# Designing a minibinder against RibD

The target is the bacterial riboflavin biosynthesis protein RibD.

Target sequence: MKRPSWDEYFLKLAMLASERATCPRMHCGCVLVKDRFVLATGYNGSLPGMPHCEEAGCLVVDGHCVRTNHAEINALCQASRHGANLDGATAYVTNMPCTACAKALIAAGVRRTVIFSDYHDTLAEQFFQGSGVALCRMPMPECTIHYDLAGFSSARPAHGHGCGCGGGNGNGPASQT

Starting binder sequence: MDEFFRRLTPTQRRLLAFFVENGMREAAERVLEGVAEREGLDDQYAEALDHADDLMENPGDPRNPAFRAVHQ

Predicted complex (target, then binder):
């Protein structure tokens, strides 16, 4: 197993954020980073105080769920709420941003976007190119991380395999119940 | 009201401008809510939101304090 690069690490954090998504149609995650600090995270879900798709069902208009905001918008709003400065930030997104999200990231001052390699020839890609914002693609990881929560409750195992840190640890203690 | 909009950080200003221009009301609300919370201006939030809503309907009104904030 190899230590992930910073880009791999943060894109994996975006994958983890996507697990919180409330839309049954798609799970997307976004992490906004500057100087290796996570400034905000987001996943596609309803606005605070409004019902989630899990609770109220999807509200689909023209093939899109309009009940939830995209992960990128939610991350941008979280960063804004906390007064974070996004100028020069990198956005890590699990999927290619739609055109609205790409424009929002550009407007916020994001200078680099990193995604899993999936699509070509989208309008979002053209907006990034035209604005001078770098778009970087990474292969999807082929690993699974499991945590055995029972191993964290009272005592550490004697032979030292604690939490499954470092990504891709398929032999974690998840079965130690 | 100008005090409220002067408190926007550069990131908040750019995001508010983008969200208003694109009619993204819920996202604009989250920006304004963040300003009110951080700056202790909760008593001005509803009025600030009204100005942002008005700007979405009348984008060219330079007397609107939200207009001046997003066009600095």
């Amino acid at each position: 197993m190899k230590r992930p690069s910073w880009d791999e690490y943060f894109l994996k954090l975006a994958m983890l954020a996507s697990e919180r998504a409330t839309c049954p149609r798609m799970h997307c995650g976004c992490v906004l980073v500057k100087d290796r600090f996570v400034l905000a995270t987001g996943y596609n879900g309803s606005l605070p105080g409004m019902p989630h798709c899990e609770e109220a069902g999807c509200l689909v208009v023209d093939g899109h769920c309009v009940r939830t905001n995209h992960a990128e918008i939610n991350a941008l709003c979280q960063a804004s709420r906390h007064g974070a400065n996004l100028d020069g930030a990198t956005a890590y997104v699990t999927n290619m941003p739609c055109t609205a999200c790409a424009k929002a990231l550009i407007a916020a001052g994001v200078r680099r976007t990193v995604i899993f390699s999936d699509y070509h020839d989208t309008l979002a890609e053209q907006f990034f190119q035209g604005s001078g914002v770098a778009l970087c693609r990474m292969p999807m990881p082929e690993c699974t991380i499991h945590y055995d929560l029972a191993g964290f409750s009272s005592a550490r195992p004697a032979h030292g395999h604690g939490c499954g840190c470092g990504g891709g640890n398929g032999n974690g203690p998840a079965s130690q119940t | 009201m100008d005090e409220f909009f002067r408190r926007l950080t550069p990131t908040q200003r750019r995001l508010l401008a983008f969200f208003v221009e694109n009619g993204m009301r819920e996202a604009a609300e989250r920006v304004l809510e963040g300003v009110a919370e951080r700056e202790g201006l909760d008593d001005q939030y509803a009025e600030a939101l009204d100005h942002a809503d008005d700007l979405m309907e009348n984008p060219g009104d330079p007397r609107n304090p939200a207009f001046r904030a997003v066009h600095q």

Every structure and outcome here is a computed prediction, and none has been tested at the bench.

1. The verdict on Y45F is improved predicted binding. Position 45 lies in the binder's fourth helix, where neither tyrosine nor phenylalanine keeps a lasting contact with the target. The swap removes a hydroxyl group and leaves the aromatic ring. A less polar ring may suit the binder's own packing, but the interface contacts do not explain the gain. The Y45F variant becomes the reference, the best design so far, on which the next trial is built and against which it is judged.

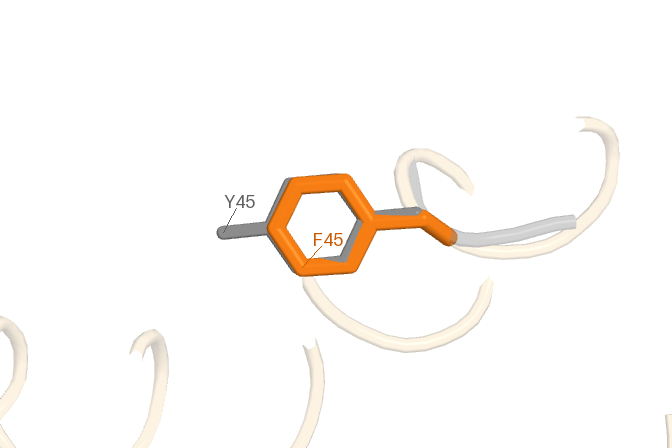
The binder's Y45F swap, with the old side chain in gray and the new one in orange; target residues, blue in the close-ups, are too distant to appear here. In every panel, a dashed line is a polar contact in that particular model; only those that persist from model to model count as bonds in the text.

2. Against the target, the E26V variant is predicted to perform far worse than the reference. E26, in the binder's third helix, rests against target L47, and valine does the same. The difference appears a helical turn away, where binder R30 loses its hydrogen bond to target N74 and ends up near the like charge of target R81. Valine is hydrophobic, branched close to the backbone and a poor helix former, so it may unsettle this stretch and the placement of R30. The swap is dropped.

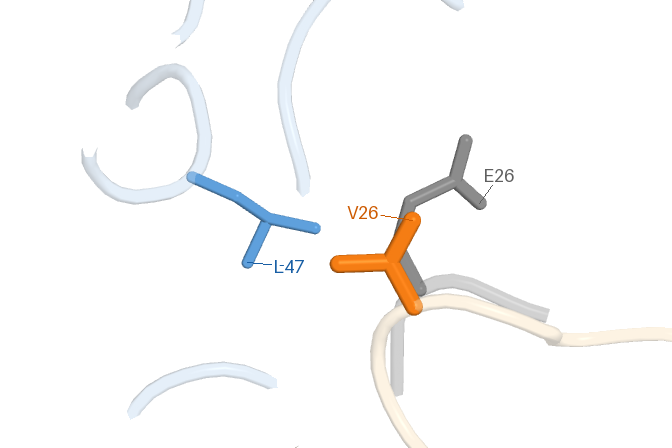
The binder's E26V swap beside target L47.

3. Think of F18Y as a large downgrade to predicted binding. F18, in the binder's second helix, lays its ring against target K103, A104 and A107, where the alanine methyl groups and the lysine's hydrocarbon stem offer a nonpolar surface. With tyrosine, the binder can no longer be placed reliably on the target, so there are no new contacts to interpret. A likely reason is that the added hydroxyl finds neither room nor a hydrogen-bonding partner. The reference keeps F18.

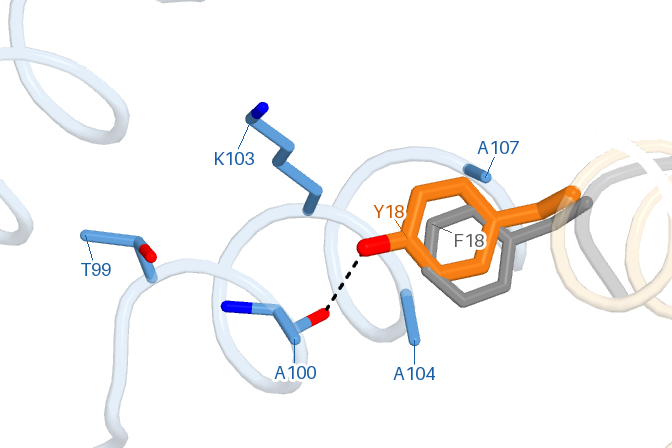
The binder's F18Y swap with target T99, A100, K103, A104 and A107.

4. The verdict on R14K and D50A, made together, is improved binding in the prediction. In the reference, R14 of the binder's second helix only grazes target D87, A107 and A108, whereas K14 forms a salt bridge with D87. Position 50, in the fourth helix, has no persistent target contact as either aspartate or alanine. The shorter lysine may place its positive charge better against the carboxylate, but neither swap is tried alone, so the gain belongs to the pair. Both pass into the new reference.

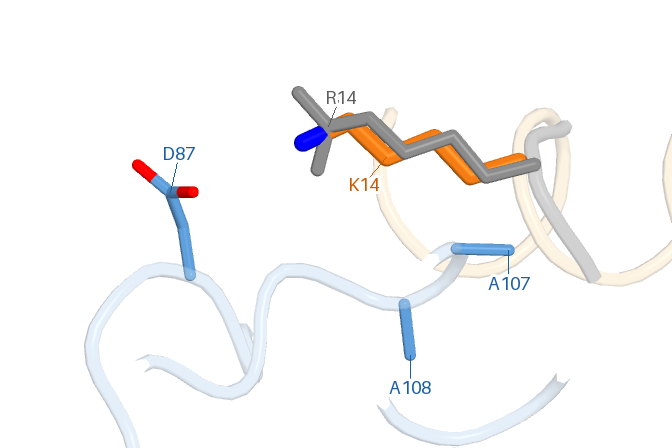
The binder's R14K swap with target D87, A107 and A108.

5. Against the target, the R38V variant is expected to perform worse than the reference. From the binder's third helix, R38 lies along target H82 and G83 and donates a hydrogen bond to the H82 backbone. Valine gives up these contacts and merely brushes target R81, while binder R30 also loses its packing against target L47. A short nonpolar side chain probably cannot span this gap, and it has no donor to offer the backbone. R38 stays.

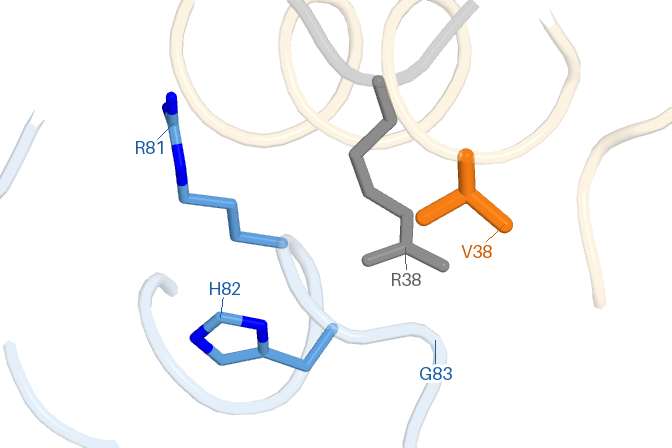
The binder's R38V swap with target R81, H82 and G83.

6. Think of R30H as a severe downgrade to modelled binding. R30, in the binder's third helix, sits against target L47 and C77 and hydrogen-bonds to target N74. Histidine keeps that packing, adds target P48, and hydrogen-bonds to target R81 instead of N74. Binder E33 also gains packing against R81. New contacts therefore need not mean a better design. Trial 2 also loses the bond to N74 and fares badly, which suggests that arginine's reach to this residue matters. The reference is unchanged.

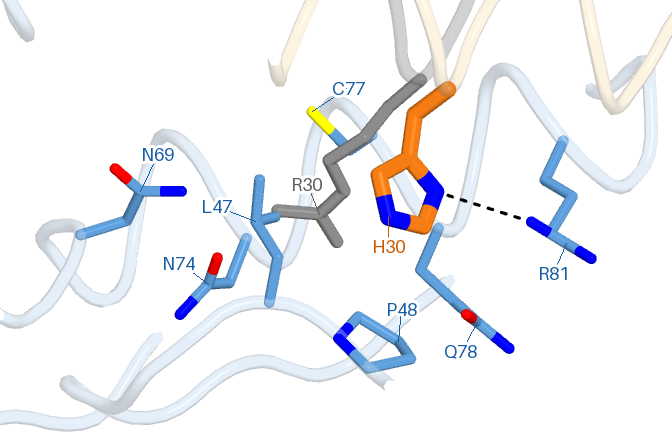
The binder's R30H swap among target residues including L47, P48, N74, C77 and R81.

7. The verdict on F18Y, now tried in the reference carrying K14 and A50, is greatly reduced predicted binding. The binder's phenylalanine still covers target K103, A104 and A107, and the tyrosine variant again has no trustworthy position on the target. The same result in two backgrounds strengthens the inference that this surface does not accommodate a hydroxyl at the ring's tip. F18 is retained.

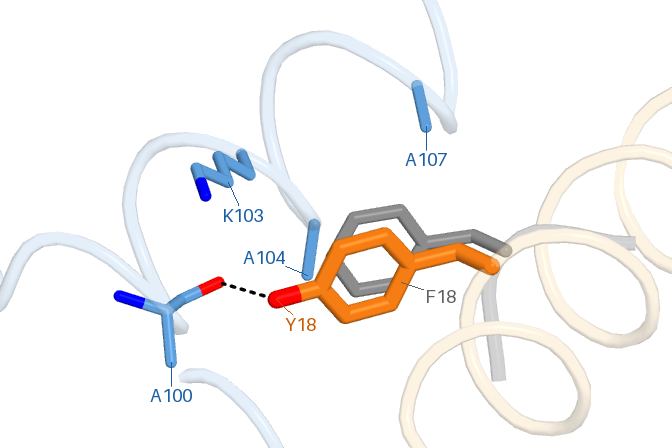
The binder's F18Y swap with target A100, K103, A104 and A107.

8. Against the target, the R38K variant is computed to perform worse than the reference. Lysine preserves the positive charge, but it only skims target H82 and G83 and lacks arginine's hydrogen bond to the H82 backbone. Taken with the valine result, this implies that charge alone is not enough, and that the length and flat guanidinium group of arginine suit the site. The binder keeps R38.

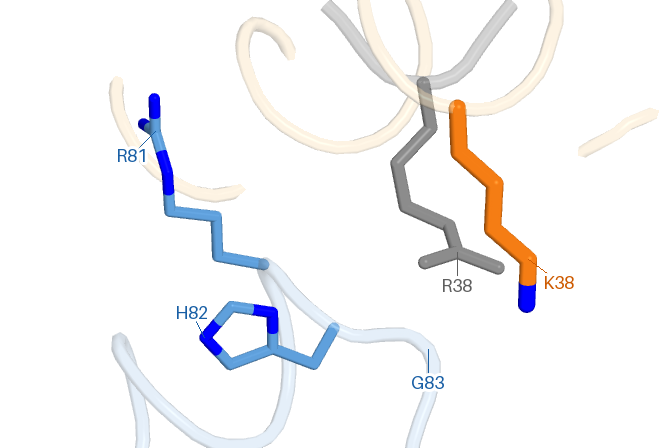
The binder's R38K swap with target R81, H82 and G83.

9. Think of Q12A as an upgrade to predicted binding. Q12, in the binder's second helix, leans on target S80 and hydrogen-bonds to its backbone, while alanine scarcely reaches it. Elsewhere, binder R30 exchanges packing against target L47 for packing against target N74, and binder R38 loses its hydrogen bond to the backbone of target H82, so that particular bond seems dispensable. These changes are mostly losses and do not readily explain the gain. Alanine favors helices and takes little room, which may let the binder settle more comfortably. The Q12A variant becomes the reference.

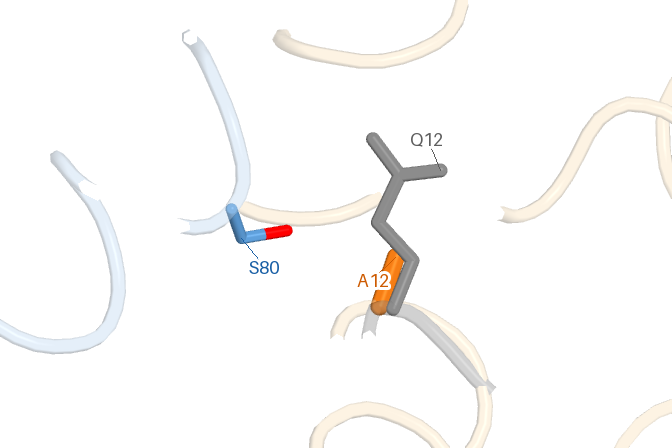
The binder's Q12A swap beside target S80.

10. The verdict on F67Y is essentially unchanged predicted binding. Position 67 is in the binder's fifth helix, and neither ring holds a stable contact with the target. The added hydroxyl that is so costly at position 18 makes little difference here, presumably because it need not fit into the interface. With no gain, the swap is not carried forward.

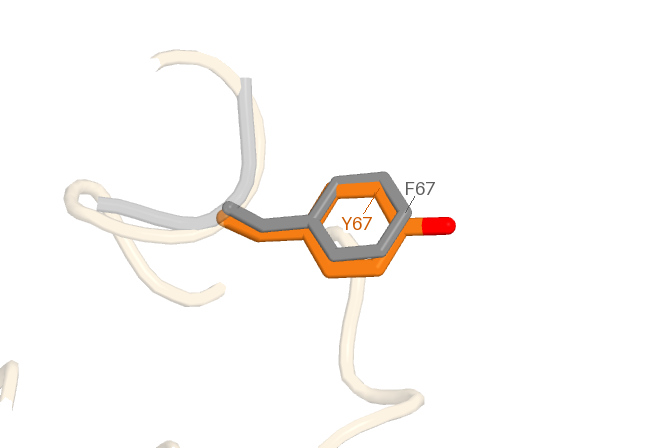
The binder's F67Y swap, with no target residue near enough to be drawn.

11. Against the target, the H51Y variant is predicted to perform on par with the reference. The swap puts a larger aromatic side chain in the binder's fourth helix, but neither histidine nor tyrosine engages the target consistently. A neutral result fits a position with no direct part in the interface, and H51 stays.

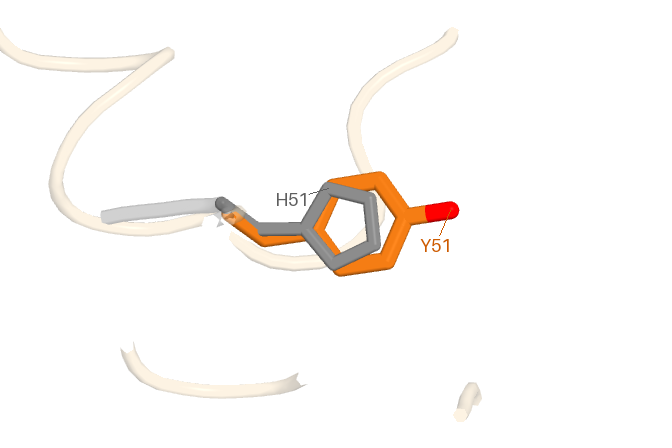
The binder's H51Y swap, with no target residue within drawing distance.

12. Think of A12D together with F19H as a major downgrade to expected binding. Both positions are in the binder's second helix, where A12 lightly touches target S80 and F19 presses against target I73 and C77. The double variant has no dependable placement on the target. Histidine puts a smaller, polar ring against a hydrophobic surface, while aspartate brings a charge close to the interface and is less favorable in a helix than alanine. Either or both could cause the loss, and this trial cannot separate them. Neither is kept.

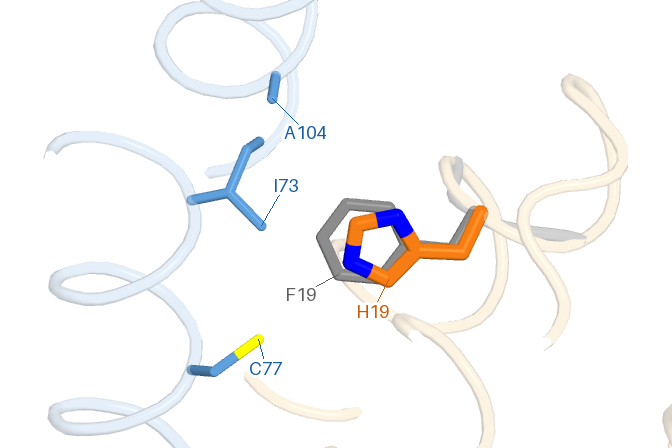
The binder's F19H swap, with the variant overlaid on the earlier design's pose, near target I73, C77 and A104.

13. The verdict on E26D is about the same modelled binding. Aspartate keeps the negative charge on a side chain shorter by one carbon. It loses glutamate's contact with target L47 and finds no regular partner in its place. Since valine keeps that contact and fares far worse, touching L47 does not appear to be what matters at this binder position. The reference retains E26.

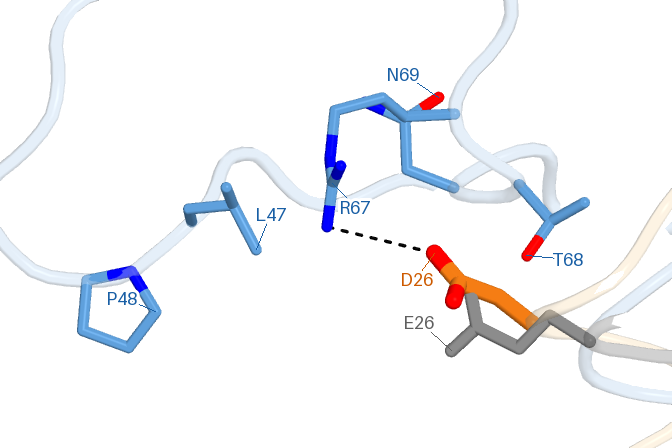
The binder's E26D swap with target L47, P48, R67, T68 and N69.

14. Against the target, the K14I variant is expected to perform far worse than the reference. Binder K14 forms the salt bridge with target D87, which uncharged, branched isoleucine cannot make, and the variant's position on the target becomes uncertain. This swap changes position 14 alone, and it suggests that a long, positively charged side chain is important there. It does not settle how much of the gain in trial 4 comes from lysine. K14 stays.

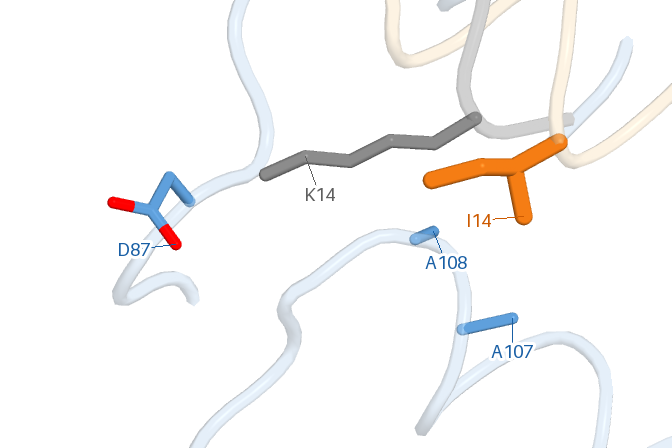
The binder's K14I swap with target D87, A107 and A108.

15. Think of E26S as a neutral swap for predicted binding. Where the binder's glutamate rests against target L47, serine makes only glancing contact with target L47 and N69. Position 26 thus seems to need neither length nor negative charge. Glutamate, aspartate and serine are all polar and unbranched at the beta carbon, which points to valine's shape or hydrophobicity as the trouble in trial 2, although that trial uses an earlier reference. The swap is not adopted.

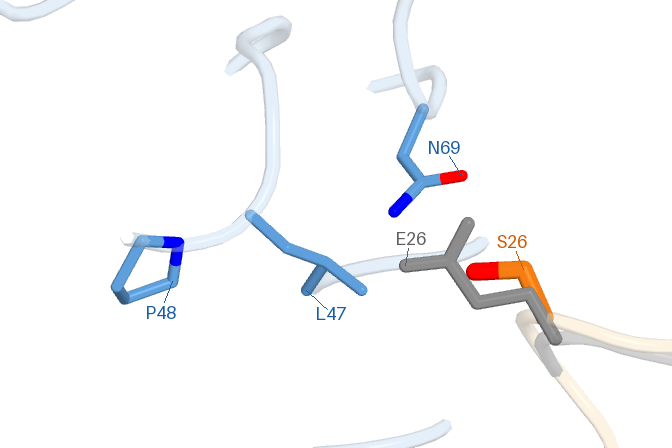
The binder's E26S swap with target L47, P48 and N69.

The best design overall is the reference established in trial 9, which carries Q12A, R14K, Y45F and D50A. It is predicted to bind far better than the starting design, and its interface is modelled with confidence.

Final binder sequence: MDEFFRRLTPTARKLLAFFVENGMREAAERVLEGVAEREGLDDQFAEALAHADDLMENPGDPRNPAFRAVHQ

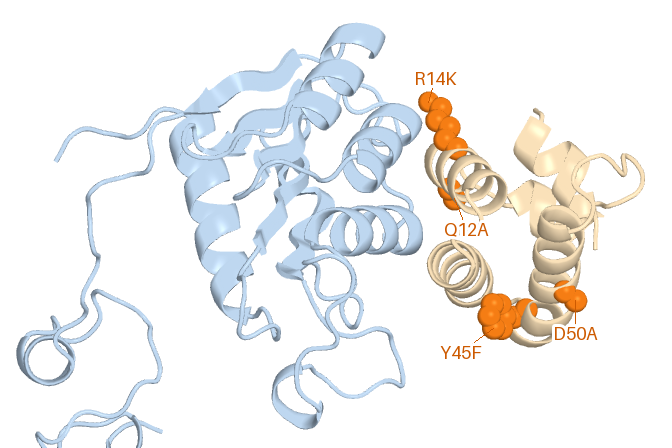
The whole final complex, with the target in pale blue, the binder in pale orange and the side chains that differ from the start as orange spheres.

Against this target, the predictions favor a hydrophobic core supplied mainly by the binder's second helix. Binder L15 meets target L76 and A108, F18 covers target K103, A104 and A107, and F19 lies against target I73 and C77, with M24 from the following binder loop also reaching I73. Position 18 favors phenylalanine over tyrosine. The case for a nonpolar ring at 19 rests on its contacts and a double swap, while L15 and M24 are untested.

Around that core, the predictions favor polar side chains with the reach to meet specific partners: lysine at binder position 14 for target D87, arginine at 30 for target N74 and C77, and arginine at 38 for the target backbone around R81 to G83. Binder E33 and E37 form salt bridges with target R81, and binder T11 hydrogen-bonds to the backbone of target A84 and L86, though no trial varies them. In the binder, alanine is preferred to glutamine at 12 and phenylalanine to tyrosine at 45, while position 26 accepts glutamate, aspartate or serine. The predictions argue against tyrosine at 18, isoleucine at 14, valine at 26, histidine at 30, valine or lysine at 38, and the combination of aspartate at 12 with histidine at 19.